Client: The target is a TraR/DksA family transcriptional regulator from Microbacterium sp. ABRD28: MSLDIAPRSAPKIDTARIRRFLEEELREREAIIREASPTAAPNVDPVSWATGKATRRVMDQITAALDRLEAGTYGRCIRCGGAIVAARLDIMPYAENCIDCQRDVDRR

The starting nanobody, numbered sequentially along its chain, is: DVQLQESGGGLVQAGGSLRLSCAASGSISSLYIMGWWRQAPGKEREFVARIIRGKDTLLADSVKGRFTISIDSAENTLALQMNRLKPEDTAVYYCFANSRRSYWGQGTQVTVSS

Here is the predicted structure of the unmutated complex.
């Protein structure tokens, strides 16, 4: 009888689940844009303008992550090619950098 | 929106050299990171090299000393000089750029025969 130390299968990154999540997040933000004033300008409605700008930035990040899923590179750091640990992707599904490279980006 | 197009792939004997080029449709200076990834049959796409702001380069360990990445601002192109090629370098090579989005070329085949 063998000792049951067989490695647990590392949780496979379920790309279909991640894609569905990211697509839903994108739809949610598209709805936010639709419900904002369509003619809002920063001097007329600065709150709606700032909300729209921040939302579009997150939508760009989500779209970039979907691009990486399509290319088969999701979960790989764009700065070094190293794996992004699963725990980091759980917290930030659209992360582009491993923690070490992110520290380099954030350094100051 | 940026479009990337690779060229320079082909068949070469082991020990030989190839130079890949990637033309960008937009200003290359607006692209924060550019680089090369490759995908061999049956494998996931893997990092080869990247250049940040036209200056800061990094190459994968497997290609250090053999490959060089550079930008030609006058031609608005990214280049990968590949020397001392090995059969293990056989792959489709993809040009990559990242700014607000990730952009990929269609790929160019490099085949290294022994």
């Amino acid at each position: 009888m063998s000792l049951d130390i067989a490695p647990r299968s590392a949780p496979k990154i379920d790309t279909a689940r991640i894609r569905r999540f990211l697509e839903e997040e994108l739809r949610e933000r598209e709805a936010i844009i639709r419900e904002a004033s369509p003619t809002a300008a920063p001097n007329v409605d600065p709150v709606s303008w700032a909300t729209g700008k921040a939302t579009r930035r997150v939508m760009d990040q989500i779209t970039a992550a979907l691009d990486r899923l399509e290319a088969g590179t999701y979960g790989r750091c764009i700065r070094c090619g190293g794996a992004i640990v699963a725990a980091r992707l759980d917290i930030m599904p659209y992360a582009e950098n491993c923690i070490d490279c992110q520290r380099d980006v954030d350094r100051r | 929106d940026v479009q990337l197009q690779e060229s320079g792939g082909g068949l070469v004997q082991a020990g030989g050299s190839l130079r890949l080029s990637c033309a960008a449709s937009g200003s290359i200076s607006s692209l924060y990171i550019m680089g090369w990834w490759r995908q061999a049959p049956g494998k996931e796409r893997e990092f080869v090299a990247r250049i940040i702001r036209g200056k800061d380069t990094l190459l994968a360990d497997s290609v250090k000393g053999r490959f060089t990445i550079s930008i030609d601002s006058a031609e608005n192109t990214l280049a990968l000089q590949m020397n001392r090629l090995k059969p293990e370098d056989t792959a489709v090579y993809y040009c990559f750029a990242n700014s607000r989005r990730s952009y990929w070329g269609q790929g160019t085949q490099v085949t290294v025969s022994s």

Consultant: All structures and outcomes here come from comparing computed models of the complex, and none is measured.

Client: The first step is L58W+R101L. Binder L58 rests against target C80, while binder R101 touches target T63 and forms a salt bridge with D67. Does the pair leave binding intact?

Consultant: No, it is predicted to impair binding severely. No reliable pose emerges. Losing the salt bridge is a plausible cause, but either edit could be responsible. The start remains the incumbent.

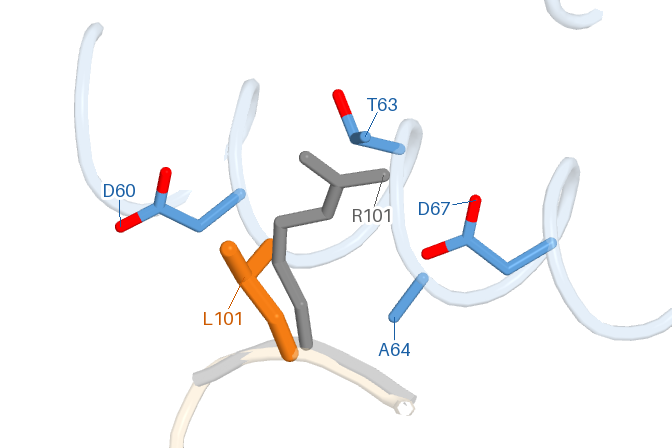
R101L overlaid on the earlier pose near target D60, T63, A64 and D67, with the old side chain gray, the new orange and target residues blue. Only one of the repeated predictions is pictured each time, with dashes for its possible hydrogen bonds; a bond that most other predictions lack is treated as absent in the text.

Client: In I33K+S102D, binder I33 contacts target I78, and binder S102 grazes target A64, D67 and R68. What happens to engagement?

Consultant: It is predicted to be much weaker, with no dependable placement. Lysine may dislike the greasy I78, and aspartate may repel D67.

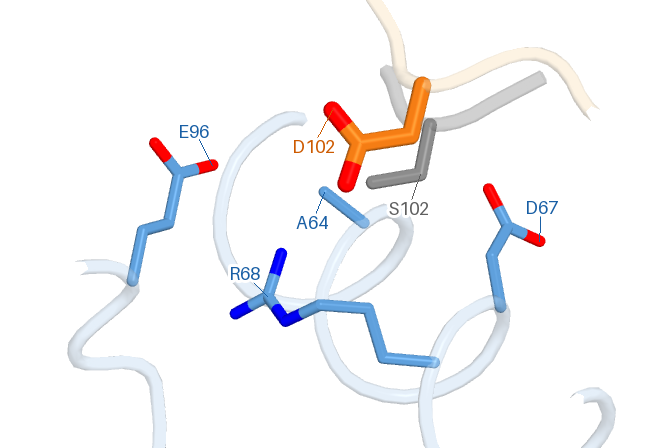
S102D overlaid on the earlier pose near target A64, D67, R68 and E96.

Client: R50E+R101G replaces two binder arginines: R50 hydrogen-bonds to the target's R79 backbone, near its positive charge, and R101 pairs with target D67. Is this a worse binder than the incumbent?

Consultant: Yes, far worse in the prediction, and its position is uncertain. Any relief of charge repulsion apparently fails to make up for the arginines' contacts.

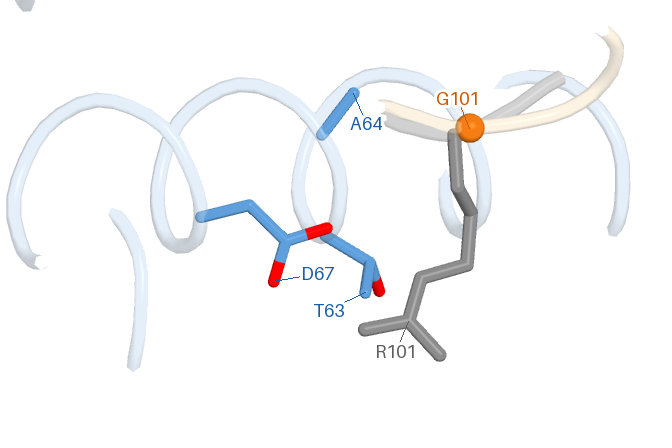
R101G overlaid on the earlier pose near target T63, A64 and D67.

Client: Does I33W, at the CDR1 contact with target I78, strengthen or weaken the complex?

Consultant: It greatly weakens the modelled complex. No trustworthy pose results, but tryptophan may be too bulky here.

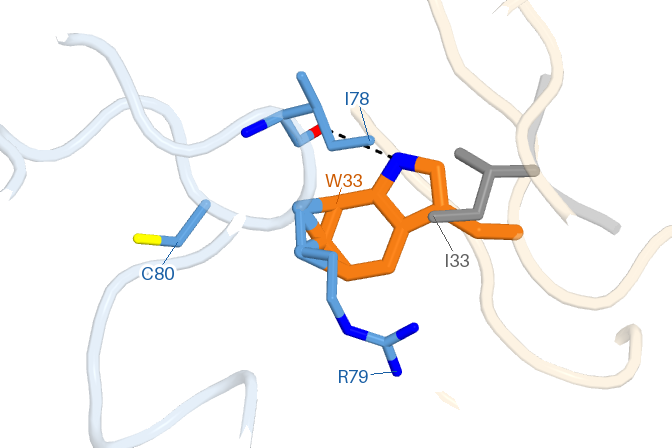
I33W near target I78, R79 and C80.

Client: In I52L+R101L, binder I52 only brushes target R79, while binder R101 meets target T63 and D67. Does binding survive?

Consultant: Predicted binding suffers badly, and the pose is unresolved. Leucine cannot pair with D67, which may be the problem, though I52L could contribute.

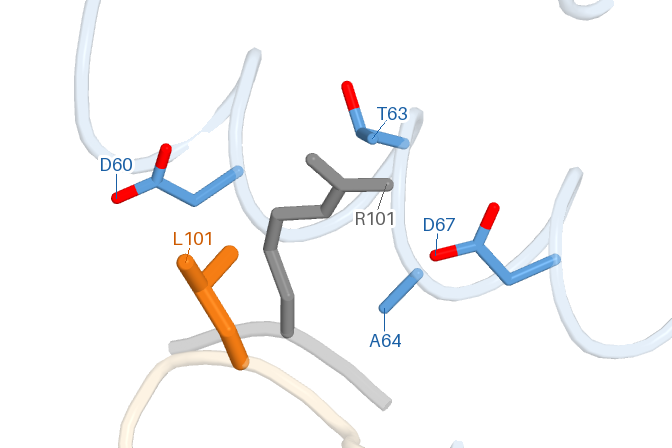
R101L near target D60, T63, A64 and D67.

Client: S102P changes a CDR3 serine that skims target A64, D67 and R68. What do you expect for engagement?

Consultant: Much weaker engagement is expected, without a settled pose. Proline restricts the backbone and removes its amide hydrogen, either of which could matter beside this target helix.

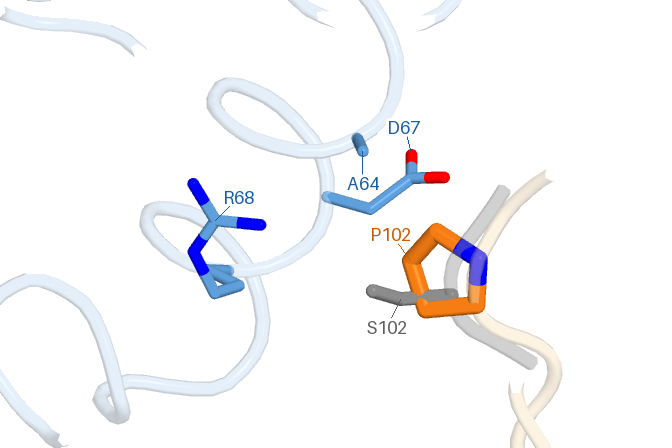
S102P near target A64, D67 and R68.

Client: I33F replaces the isoleucine lying against target I78. Is the binder worse for it?

Consultant: Yes, it is predicted to bind worse. Its placement is unreliable, but together with tryptophan it suggests that aromatic rings fit poorly here.

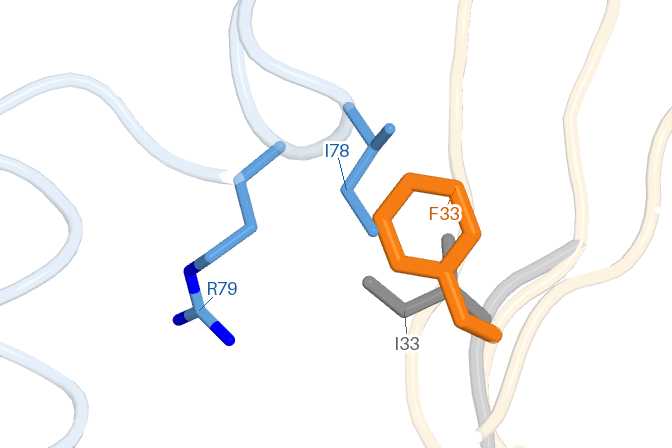
I33F overlaid on the earlier pose near target I78 and R79.

Client: F96M+R101W alters CDR3, where F96 touches target I78 and R101 reaches target T63 and D67. Is the complex stronger or weaker?

Consultant: Far weaker, as computed, with no clear pose. Tryptophan's bulk may be no substitute for arginine's charge, although the two edits cannot be separated.

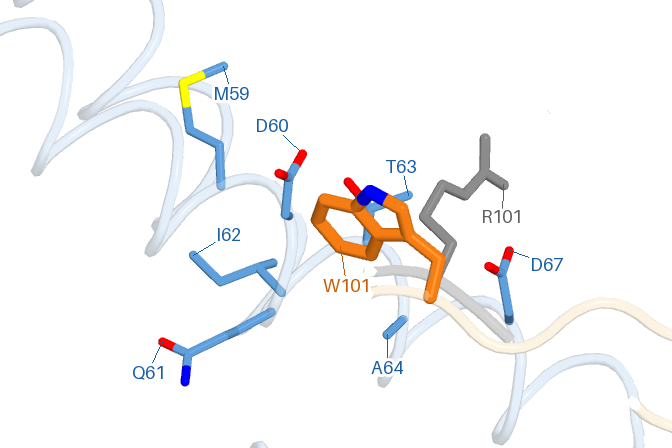
R101W overlaid on the earlier pose near target D60, T63, A64 and D67.

Client: F96D+S102R changes that same contact with target I78 and the serine near target D67 and R68. Is binding preserved?

Consultant: No, predicted binding falls sharply, and no convincing arrangement appears. Aspartate beside hydrophobic I78 could be costly, as could arginine near R68.

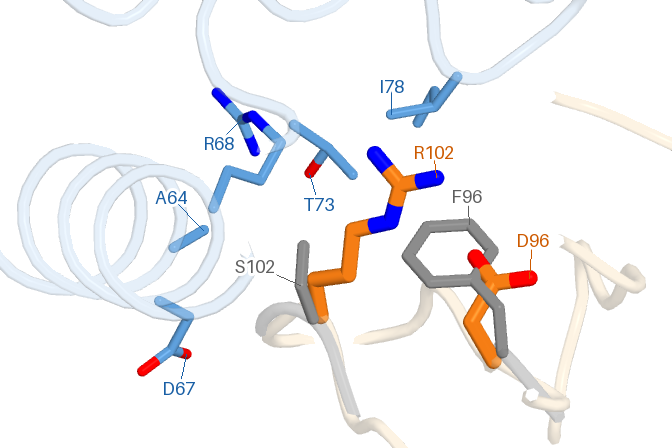
F96D+S102R overlaid on the earlier pose near target D67, R68, T73 and I78.

Client: R50M+S102G replaces the arginine bonded to the target's R79 backbone and the serine beside its helix. What follows for engagement?

Consultant: Much weaker predicted engagement, with the pose in doubt. Methionine's side chain cannot donate that hydrogen bond, and glycine may loosen CDR3.

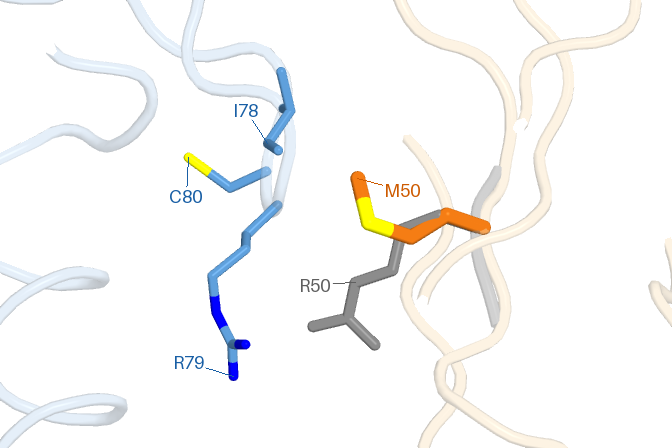
R50M overlaid on the earlier pose near target I78, R79 and C80.

Client: S30N changes a CDR1 residue with no lasting target contact. Is this worse than the incumbent?

Consultant: No, predicted binding is about the same. Asparagine makes no steady contact either, which probably explains it. The start is still the incumbent.

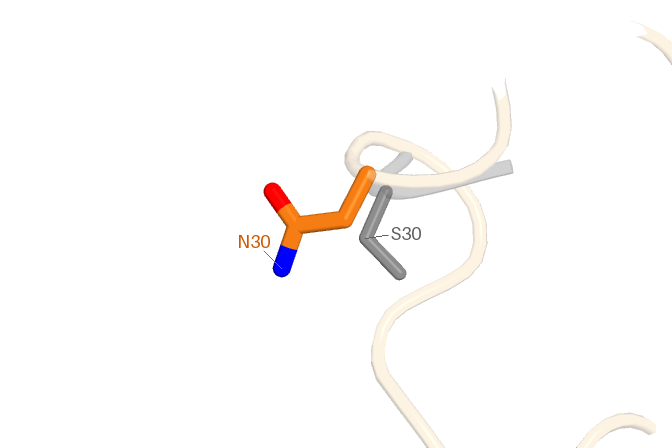
S30N, with no target residue close enough to draw.

Client: In Y32D+I33L, binder Y32 hydrogen-bonds to target R79, and binder I33 leans on target I78. Does the pair strengthen or weaken the complex?

Consultant: It strengthens the modelled complex and becomes the incumbent. Binder D32 forms a salt bridge with target R108, and binder L33 touches both I78 and R79, although binder R53 now sits near the like-charged R108. Charge pairing or leucine's shape could help, but neither edit is isolated.

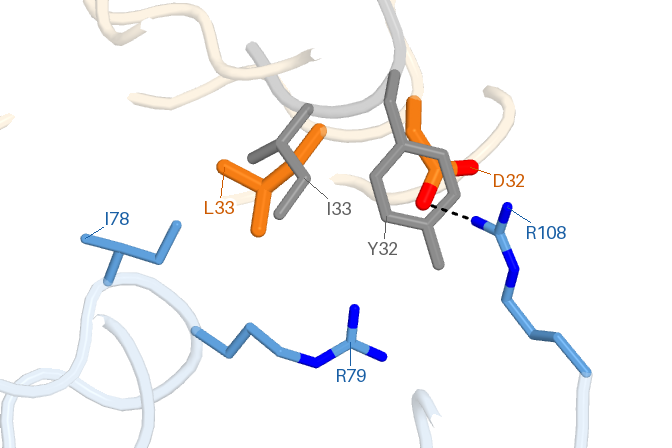
Y32D+I33L near target I78, R79 and R108.

Client: D32F replaces the new aspartate paired with target R108. Does it leave binding intact?

Consultant: No, it impairs predicted binding. Phenylalanine loses the bridge and only grazes target R79. A small polar residue may suit these charged surroundings better than a ring.

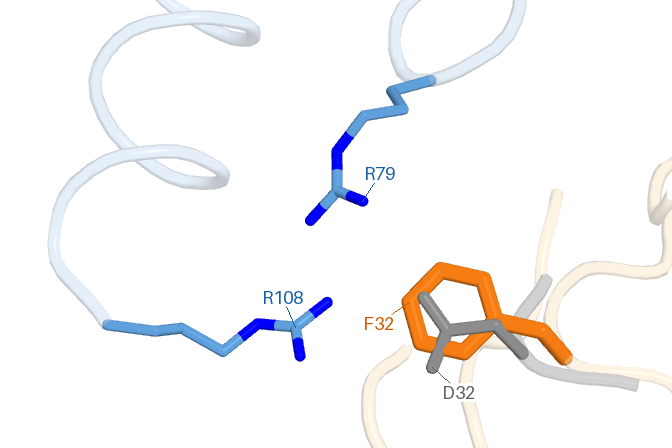
D32F near target R79 and R108.

Client: D32N swaps that same partner of target R108 for a neutral amide. What is your forecast?

Consultant: Essentially no change in predicted engagement, so D32 stays. Asparagine holds no steady contact, and binder R53 is no longer close to R108. Either the bridge is worth little, or reduced repulsion offsets its loss.

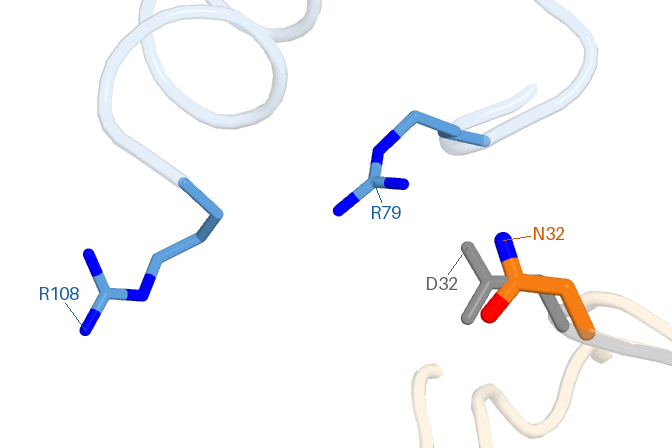
D32N near target R79 and R108.

Client: R101N alone replaces the arginine that meets target T63 and D67. Is this binder worse than the incumbent?

Consultant: Yes, it is predicted to bind far worse. Asparagine keeps neither contact. This single edit suggests that the site needs arginine's reach and positive charge, consistent with the earlier pairs that removed it.

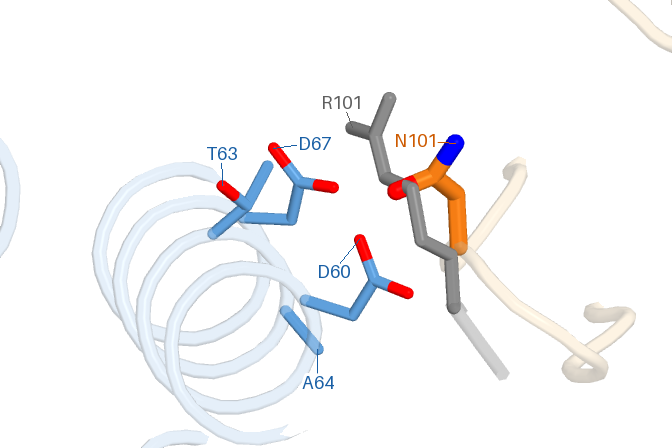
R101N near target D60, T63, A64 and D67.

Client: F96Y adds a hydroxyl to the ring touching target I78. Does that strengthen or weaken the complex?

Consultant: It weakens the computed complex. Tyrosine hardly reaches I78, perhaps because accommodating the hydroxyl displaces the ring.

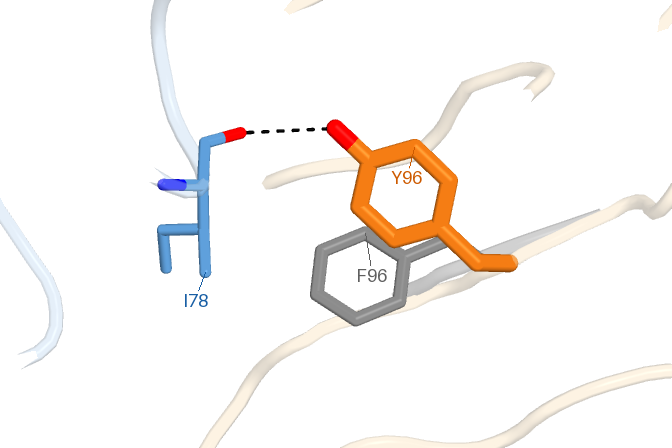
F96Y near target I78.

Client: F96V trades that ring against target I78 for a small branched side chain. Does binding hold up?

Consultant: Yes, and predicted binding improves, making this the incumbent. Valine has no steady target contact, but the backbone of binder S102 gains a hydrogen bond to target D67. A smaller nonpolar residue may let CDR3 settle better, though valine's own contacts don't explain the gain.

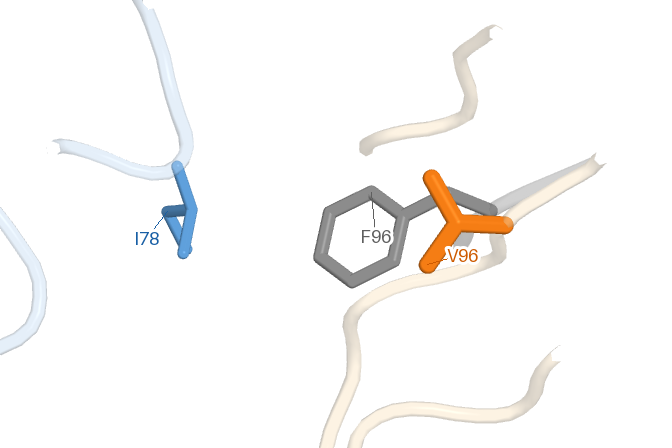
F96V near target I78.

Client: L33P+N98Y changes two binder residues that both lie against target I78. How should engagement respond?

Consultant: It is predicted to weaken. Both replacements still touch I78, so the contacts offer no explanation. Proline might strain CDR1, or tyrosine might crowd CDR3.

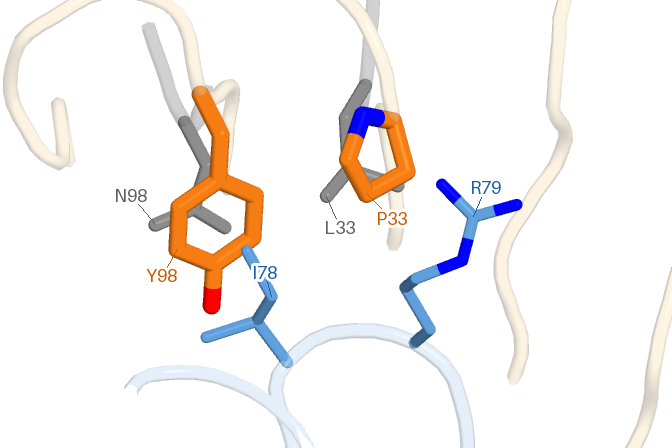
L33P+N98Y near target I78 and R79.

Client: N98D puts a charge on the CDR3 residue contacting target I78. Is that worse than the incumbent?

Consultant: Yes, modelled binding is worse. Aspartate still touches I78 but lies near target E96, suggesting repulsion. Binder D32 gains a bridge to target R79 and binder W37 reaches I78, while binder R100, S102 and W104 lose contacts with target D60, D67 and A71, respectively.

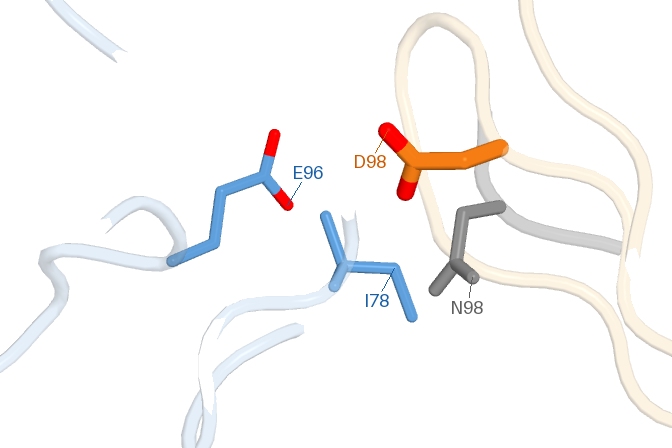
N98D near target I78 and E96.

Client: Which design is best overall?

Consultant: The one carrying Y32D+I33L+F96V: DVQLQESGGGLVQAGGSLRLSCAASGSISSLDLMGWWRQAPGKEREFVARIIRGKDTLLADSVKGRFTISIDSAENTLALQMNRLKPEDTAVYYCVANSRRSYWGQGTQVTVSS

It is predicted to bind far better than the start, with moderate confidence in its interface.

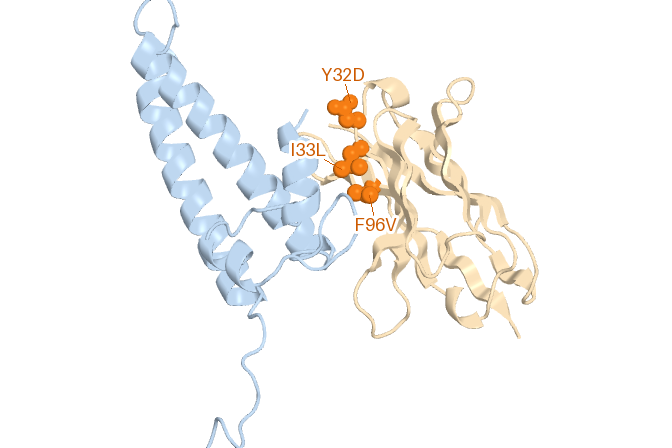
The final complex, with the target pale blue, the binder pale orange and the side chains of Y32D+I33L+F96V as orange spheres.

Client: What does this target want from a binder?

Consultant: The predictions favor long, positive side chains facing its acidic helix: binder R101 at target D67, with binder R100 at D60. The backbone of binder S102 also bonds to D67. Around target I78, they favor an aliphatic residue such as leucine at binder position 33 and neutral asparagine at 98, with small, nonpolar valine at 96. Binder position 32 suits a small polar residue, charged or not.

The modelled interface also relies on binder framework residues W37, R45, F47 and W104, spread over target A71, T73, R76, C80 and G81, though no step tests them. In CDR2, R50 bonds to the target's R79 backbone and L58 covers target C80, but the evidence for keeping them comes only from paired edits.

On the binder, the predictions argue against replacing R101, and against phenylalanine at 32, aromatic rings at 33, tyrosine at 96, negative charge at 98 and proline at 102.